# Shaping a minibinder for S-adenosylmethionine decarboxylase

Target, a bacterial S-adenosylmethionine decarboxylase proenzyme: MSNGRHLILDLYECDQAILDNYEELERLLEVALNMAGANILRIFGEKFQPQGVTLLALLAESHASIHSWPELGYAAIDLYTCGDTTNTHKAAEFLKTKLKSKRSEEKELVRSTTPQ

Starting binder, 64 residues: GKSEEEIKELEAREEAYKKLYKQAMELAKEFEEKGDEEKVETLLELIEISFKDQQAMFEYLKSQ

Predicted starting complex, target first:
């Protein structure tokens, strides 16, 4: 991994119907990746029975994913991007809002000398 | 002790991962034919991360 940033987003207490909607999650992931400045090559995935979605995104220099567990109200999201933390945080807030998450955890790993 | 419903859900998730793996390998073949080994490696990493996340959740719920 040589990209600049990795955003790890855990969303809890999400809207369960949205989490089980493959087409909606695919659209939301695409919007979020565009907000983060990613160059999307392909998004693909699978709808699980009876519920749940996994979406994987191949980007020009990195990748992203979303896994949903509608029975738990939980979504696990990984965004690997280059560069702009402001746009990456905008993408995270977009997803929190659209999935109606009431509780979330966000962690970002960056290559920086500042946090010492 | 998993209930019958939990076992069926886990089996269905495993089948879904097999289909997802097939999609990733078909894409990897396209990039391999272009000589883009880096994209092939990325696709394999995506599938491994996805499977690892699923396994970790399952094992966590089962652990004592």
């Amino acid at each position: 991994m040589s990209n600049g940033r990795h955003l790890i987003l855990d969303l809890y207490e999400c809207d369960q119907a949205i989490l089980d909607n493959y087409e909606e999650l695919e659209r939301l992931l695409e919007v979020a990746l565009n907000m983060a400045g990613a160059n999307i090559l392909r998004i693909f995935g699978e709808k699980f029975q009876p519920q749940g979605v996994t979406l994987l995104a191949l980007l020009a220099e990195s990748h992203a994913s979303i896994h949903s567990w509608p029975e738990l109200g939980y979504a696990a999201i990984d965004l690997y991007t280059c560069g702009d933390t402001t746009n990456t945080h905008k993408a995270a807030e977009f997803l929190k809002t659209k999935l109606k998450s009431k509780r979330s955890e966000e962690k970002e790993l960056v290559r920086s000398t500042t946090p010492q | 002790g998993k209930s019958e419903e939990e076992i069926k859900e886990l089996e269905a998730r495993e089948e879904a991962y097999k289909k997802l793996y097939k999609q990733a390998m078909e894409l990897a073949k396209e990039f391999e034919e272009k000589g883009d080994e880096e994209k092939v490696e990325t696709l394999l990493e995506l599938i491994e991360i996805s499977f690892k996340d699923q396994q970790a959740m399952f094992e966590y719920l089962k652990s004592q």

The site is mostly a face of β-strands. The binder's first helix lies along target Phe44, Glu46 and Phe48, while its second crosses target Leu56, Leu58, His63 and Trp69. All structures and effects on binding described here come from computer prediction, not laboratory testing.

Each step makes substitutions in the current lead, the best binder so far, and is judged against it.

## 1. Position 17

Problem: Is glutamate in place of Tyr17, which rests on target Phe48, tolerated without loss of affinity?

Solution: Yes, predicted affinity even improves, and this becomes the current lead. Glu17 keeps that contact and hydrogen-bonds to target Thr54, while binder Arg13 bonds to target Thr54 and the Ser68 backbone. This network may outweigh the polar contacts lost by binder Gln23 and Glu30.

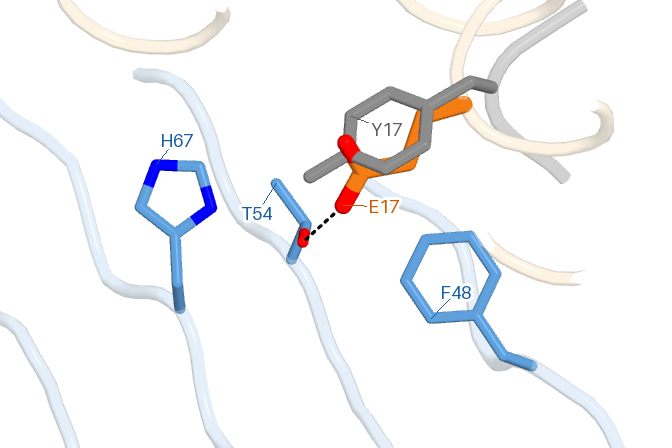
Glutamate (orange) in place of Tyr17 (gray), with target Phe48, Thr54 and His67 (blue). These views use one predicted model apiece and draw its polar contacts as dashes; the text goes by what most predictions agree on, which may be fewer bonds.

## 2. Positions 2, 46 and 57

Problem: Is binding impaired by tyrosine in place of Lys2, phenylalanine in place of Leu46 and alanine in place of Met57? The originals respectively graze target Leu72, contact Leu56 and His63, and cover Trp69 and Tyr74.

Solution: Yes, severely, in the prediction. Phe46 trades target Leu56 for Ser62, Tyr80 and Arg111, while Tyr2 and Ala57 make no lasting contact. Lost hydrophobic packing is a plausible cause, though no substitution is isolated.

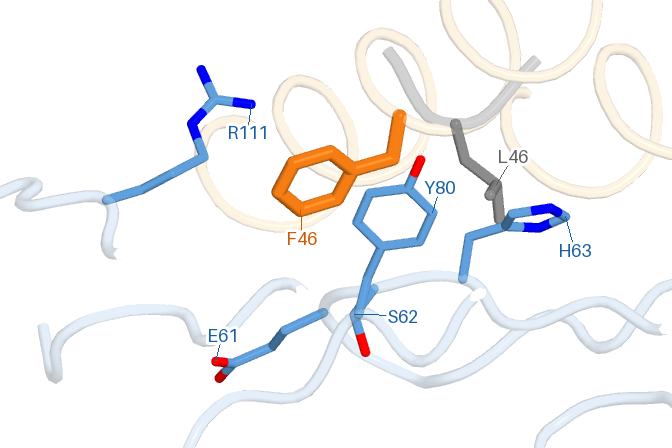
Phenylalanine in place of Leu46, old binder overlaid on the new pose, near target His63, Tyr80 and Arg111.

## 3. Position 58

Problem: Would leucine in place of Phe58, which brushes target Trp69, tighten or loosen the grip?

Solution: Loosen it, the model predicts. Leu58 has no steady partner, although binder Glu45 gains a salt bridge to target Arg111. Losing so faint a contact hardly explains the decline.

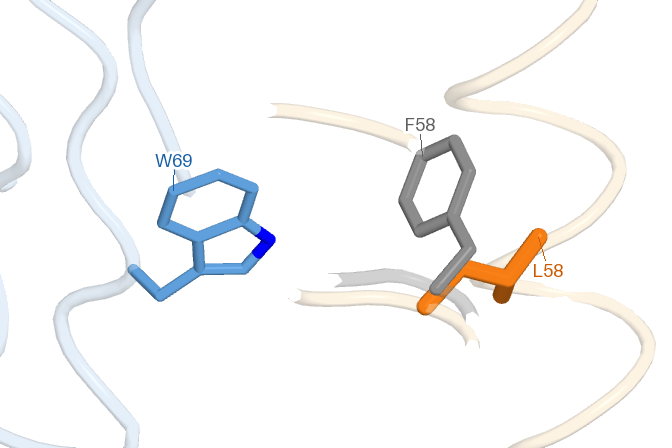
Leucine in place of Phe58, with target Trp69.

## 4. Positions 31, 45 and 46

Problem: Are leucine in place of Phe31, aspartate in place of Glu45 and arginine in place of Leu46 tolerated? Phe31 contacts target Leu58, Glu45 hydrogen-bonds to target His63, and Leu46 meets target Leu56 and His63.

Solution: No, much predicted affinity is lost. The binder shifts: Leu31 moves to target Leu41, Asp45 disengages, and Arg46 reaches target Tyr80 and the Glu61 backbone. Charge may suit the leucine's hydrophobic seat poorly, but any of the substitutions could contribute.

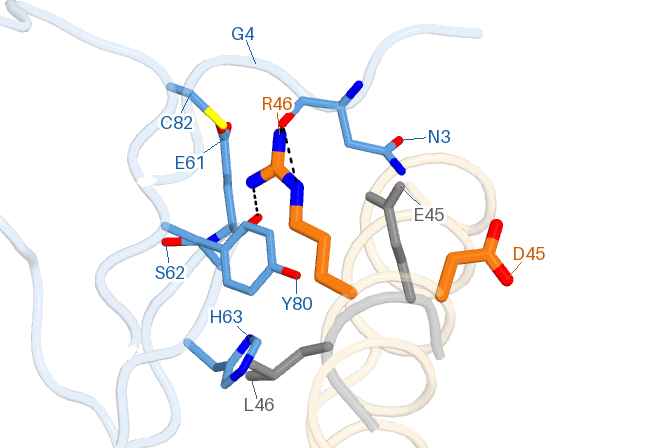
Arginine in place of Leu46 and aspartate in place of Glu45, old binder overlaid on the new pose, near target Glu61, His63 and Tyr80.

## 5. Positions 16, 17 and 20

Problem: Is binding impaired by leucine in place of Ala16, histidine in place of Glu17 and tyrosine in place of Leu20? Ala16 and Glu17 touch target Phe48, Glu17 bonds to target Thr54, and Leu20 nestles among target Phe44, Gly45, Thr54 and Leu56.

Solution: Yes, predicted binding is far worse. No reliable pose emerges, so crowding by the larger side chains is only a guess.

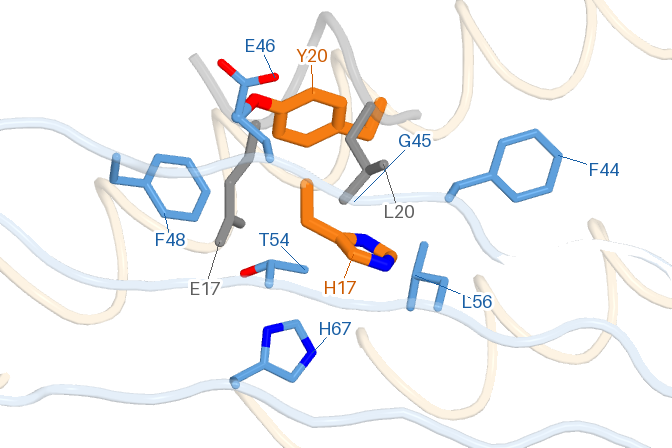
Tyrosine in place of Leu20 and histidine in place of Glu17, near target Phe44, Phe48, Thr54 and Leu56.

## 6. Positions 13, 19 and 23

Problem: Would histidine in place of Arg13, with asparagine in place of both Lys19 and Gln23, tighten or loosen the grip? Arg13 contacts target Phe48 and Trp69 and bonds to Thr54 and Ser68; the others skim target Glu46 and Phe44.

Solution: The predicted grip loosens greatly. His13 keeps only target Phe48, Asn19 meets target Glu46, and Asn23 stays marginal. Histidine probably lacks arginine's reach, though the asparagines may share responsibility.

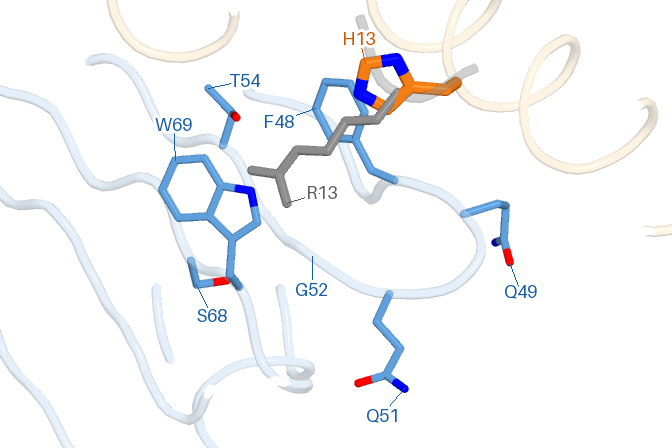
Histidine in place of Arg13, near target Phe48, Thr54, Ser68 and Trp69.

## 7. Position 45

Problem: Is phenylalanine in place of Glu45, a hydrogen-bond partner of target His63, tolerated?

Solution: No, computed affinity falls. The ring leans on target His63 without bonding, and distant binder Arg13 loses target Thr54, Ser68 and Trp69. The added bulk may disturb how the binder sits.

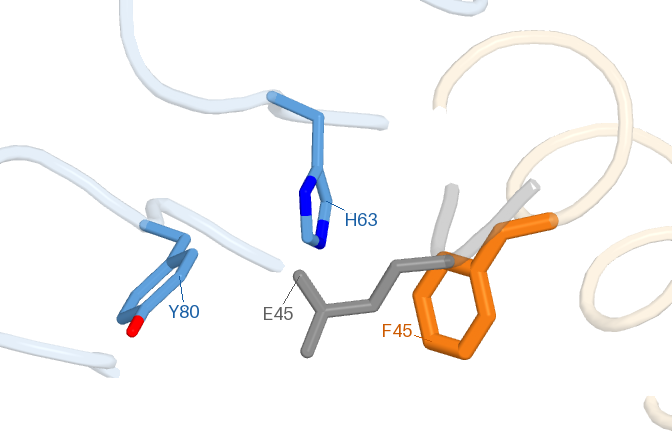
Phenylalanine in place of Glu45, with target His63 and Tyr80.

## 8. Positions 13, 31 and 46

Problem: Is binding impaired by lysine in place of Arg13, asparagine in place of Phe31 and arginine in place of Leu46? The originals respectively engage target Phe48, Thr54, Ser68 and Trp69; Leu58; and Leu56 and His63.

Solution: Yes, predicted binding suffers badly. Lys13 loses only target Thr54, Asn31 scarcely reaches the target, and Arg46 again bonds to the target's Glu61 backbone in a shifted pose. Making two hydrophobic contacts polar is the likelier, though unproven, cause.

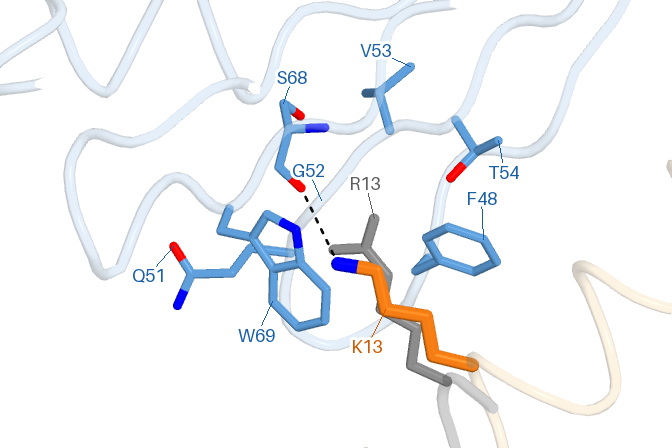
Lysine in place of Arg13, near target Phe48, Thr54, Ser68 and Trp69.

## 9. Position 24

Problem: Would tyrosine in place of Ala24, which sits against target Phe44, tighten or loosen the grip?

Solution: Loosen it, by prediction. Tyr24 contacts target Phe44 and Leu56 and hydrogen-bonds to the target's backbone, but binder Leu27 loses target Phe44. The ring may displace existing packing despite its added bonds.

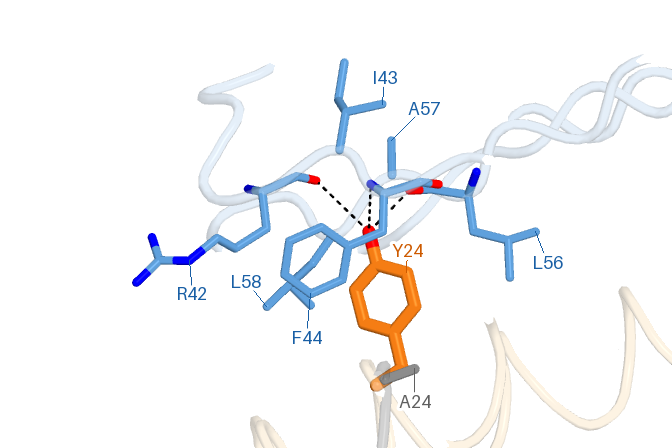
Tyrosine in place of Ala24, near target Arg42, Phe44 and Leu56.

## 10. Position 61

Problem: Is arginine in place of Leu61, which lies against target Leu72, tolerated?

Solution: No, modelled affinity drops sharply. Arg61 forms a salt bridge with target Glu71, while binder Arg13 loses target Thr54, Ser68 and Trp69. An exposed ion pair, competing with water, probably cannot repay these losses and the lost leucine contact.

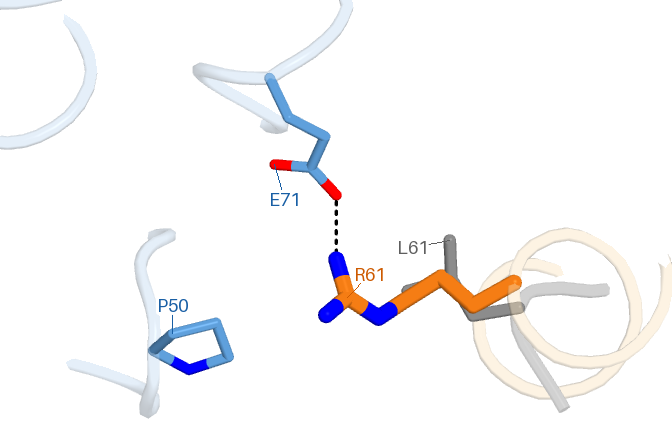
Arginine in place of Leu61, old binder overlaid on the new pose, with target Pro50 and Glu71.

## 11. Position 42

Problem: Is binding impaired by asparagine in place of Thr42, which touches target Leu58, Ser62 and His63?

Solution: Not at all; predicted binding is enhanced, and this becomes the current lead. Asn42 keeps only target Ser62, but binder Phe58 and Leu61 settle onto target Trp69. The benefit may be indirect, since the local contacts do not explain it.

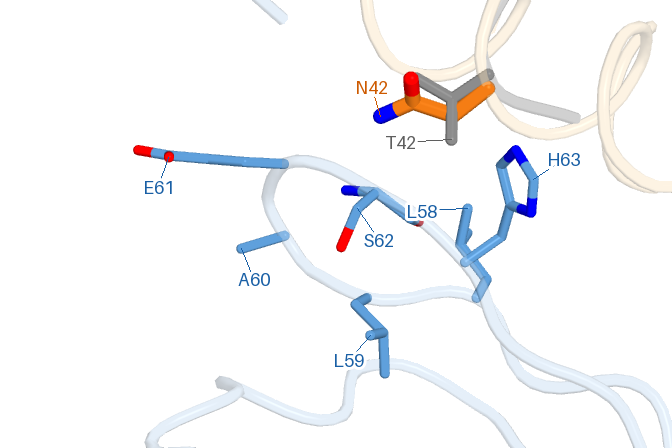
Asparagine in place of Thr42, near target Leu58, Ser62 and His63.

## 12. Position 53

Problem: Would isoleucine in place of Asp53, which lies near the like-charged target Asp78, tighten or loosen the grip?

Solution: Neither, the prediction suggests, so the current lead stays. Ile53 contacts target His67, Trp69 and Ala76. This packing and the relief of repulsion may be offset by losses elsewhere, including binder Arg13's bond to target Thr54.

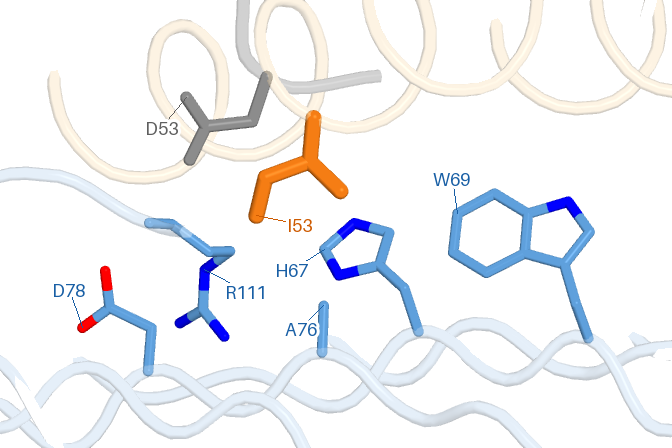
Isoleucine in place of Asp53, near target His67, Trp69, Ala76 and Asp78.

## 13. Position 17

Problem: Is alanine in place of Glu17, which touches target Phe48 and bonds to Thr54, tolerated?

Solution: No, predicted affinity declines. Ala17 retains target Phe48, but neither it nor binder Arg13 bonds to target Thr54. In this setting, the replacement polar contacts made by binder Arg13 and Gln54 apparently fall short.

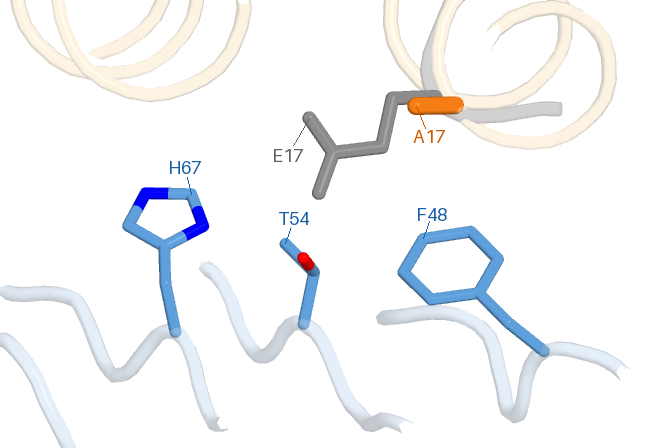
Alanine in place of Glu17, with target Phe48, Thr54 and His67.

## 14. Position 60

Problem: Is binding impaired by tryptophan in place of Tyr60, which has no lasting target contact?

Solution: No, predicted binding is about the same, and the current lead stands. Trp60 also stays clear of the target, which probably explains the indifference, although binder Leu61 loses target Leu72.

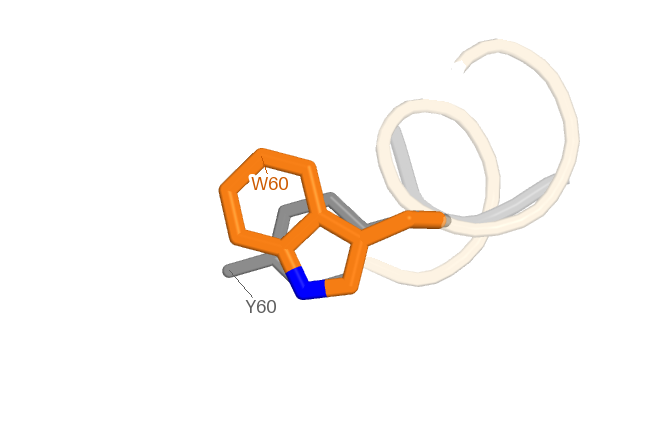
Tryptophan in place of Tyr60, with no target residue close enough to draw.

## 15. Position 20

Problem: Would arginine in place of Leu20, seated among target Phe44, Gly45, Thr54 and Leu56, tighten or loosen the grip?

Solution: Loosen it drastically, the model predicts. Arg20 abandons that patch for a salt bridge with target Glu46. Charge pairing seems a poor replacement for well-fitted hydrophobic packing.

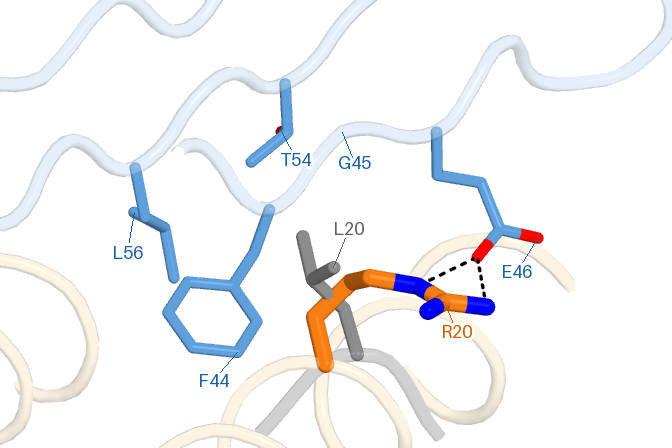
Arginine in place of Leu20, near target Phe44, Glu46, Thr54 and Leu56.

## 16. Positions 13, 17 and 39

Problem: Are glutamine in place of Arg13, histidine in place of Glu17 and tyrosine in place of Lys39 tolerated? Arg13 and Glu17 both engage target Phe48 and Thr54; Lys39 touches target Leu41.

Solution: No, predicted affinity falls steeply. No trustworthy pose remains to explain why. His17 also appears in step 5, with the same result, but is never tested alone.

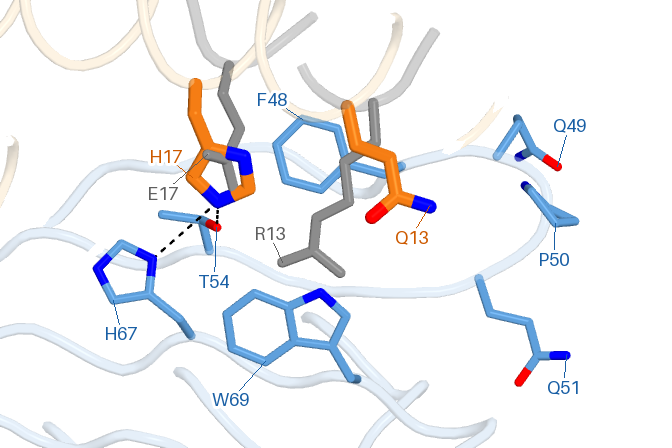
Glutamine in place of Arg13 and histidine in place of Glu17, near target Phe48, Thr54 and Trp69.

## 17. Position 16

Problem: Is binding impaired by glycine in place of Ala16, which rests on target Phe48?

Solution: No, computed binding is roughly preserved, and the current lead is kept. Gly16 only grazes the ring, suggesting that alanine's methyl group contributes little.

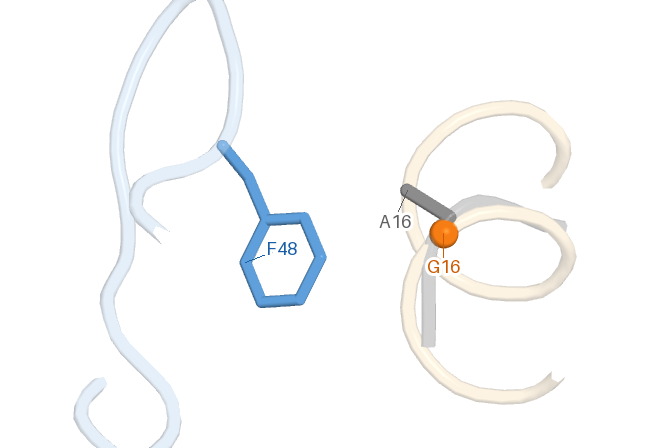
Glycine in place of Ala16, with target Phe48.

## 18. Positions 45, 53 and 54

Problem: Would alanine in place of Glu45, serine in place of Asp53 and glutamate in place of Gln54 tighten or loosen the grip? The originals respectively bond to target His63, sit near Asp78 and touch His67.

Solution: Likely neither, by prediction; the current lead remains. Ala45 nearly leaves target His63, Ser53 has no steady partner, and Glu54 hydrogen-bonds to target His67. That bond and reduced repulsion may balance the lost one.

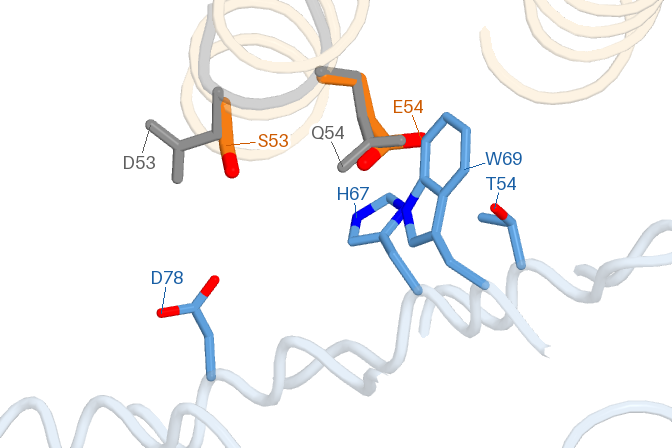
Glutamate in place of Gln54 and serine in place of Asp53, near target His67, Trp69 and Asp78.

## 19. Positions 17, 57 and 58

Problem: Are alanine in place of Glu17, valine in place of Met57 and glutamine in place of Phe58 tolerated? Glu17 engages target Phe48 and Thr54, Met57 covers target Trp69 and Tyr74, and Phe58 meets target Trp69.

Solution: Yes, predicted affinity even improves, and all three are carried forward. Ala17 keeps target Phe48, Val57 retains both aromatic partners, and Gln58 hydrogen-bonds to target Trp69. Since Ala17 alone fares worse, the gain probably involves Val57, Gln58 or the combination.

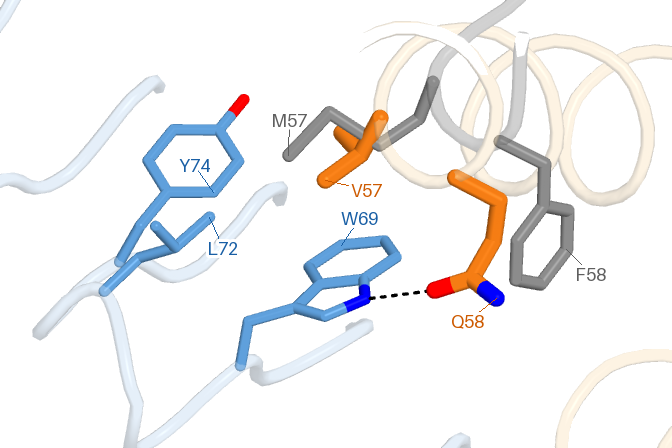
Valine in place of Met57 and glutamine in place of Phe58, with target Trp69, Leu72 and Tyr74.

## The resulting binder

The best design overall comes from step 19: GKSEEEIKELEAREEAAKKLYKQAMELAKEFEEKGDEEKVENLLELIEISFKDQQAVQEYLKSQ

It differs from the start at Ala17, Asn42, Val57 and Gln58, and is predicted to bind far better, with a confidently modelled interface.

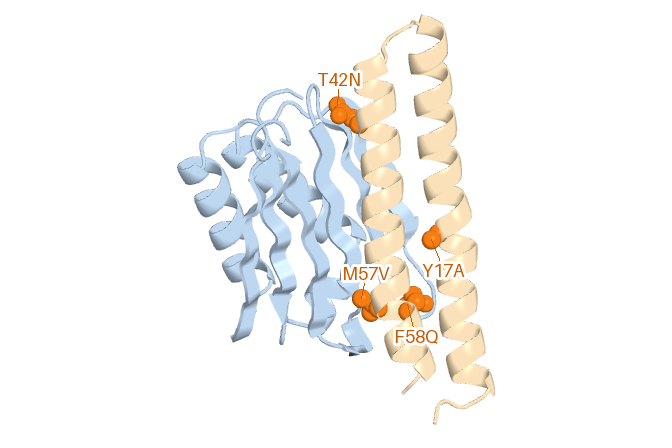
The final complex, target pale blue and binder pale orange, with side chains that differ from the start as orange spheres.

## What this target wants

The predictions favor hydrophobic side chains on the target's hydrophobic patches. The clearest cases are binder Leu20, over target Phe44 and Leu56, and binder Leu61, against target Leu72. Evidence from combined substitutions also supports binder Phe31 on target Leu58, Leu46 on target Leu56 and His63, and methionine or valine at 57 on target Trp69 and Tyr74.

Around this core, the predictions favor binder Arg13 reaching target Phe48, Trp69 and the Ser68 backbone, and Asn42 beside target Ser62. At binder position 17, glutamate beats tyrosine and alanine in single substitutions, yet alanine serves alongside Val57 and Gln58, a hydrogen-bond partner for target Trp69. Binder positions 16, 53 and 60 accept some variation.

The predictions argue against bulky rings at binder positions 24 and 45, leucine at 58, and arginine at 20, 61 and probably 46. Here, a new salt bridge does not make up for lost hydrophobic packing.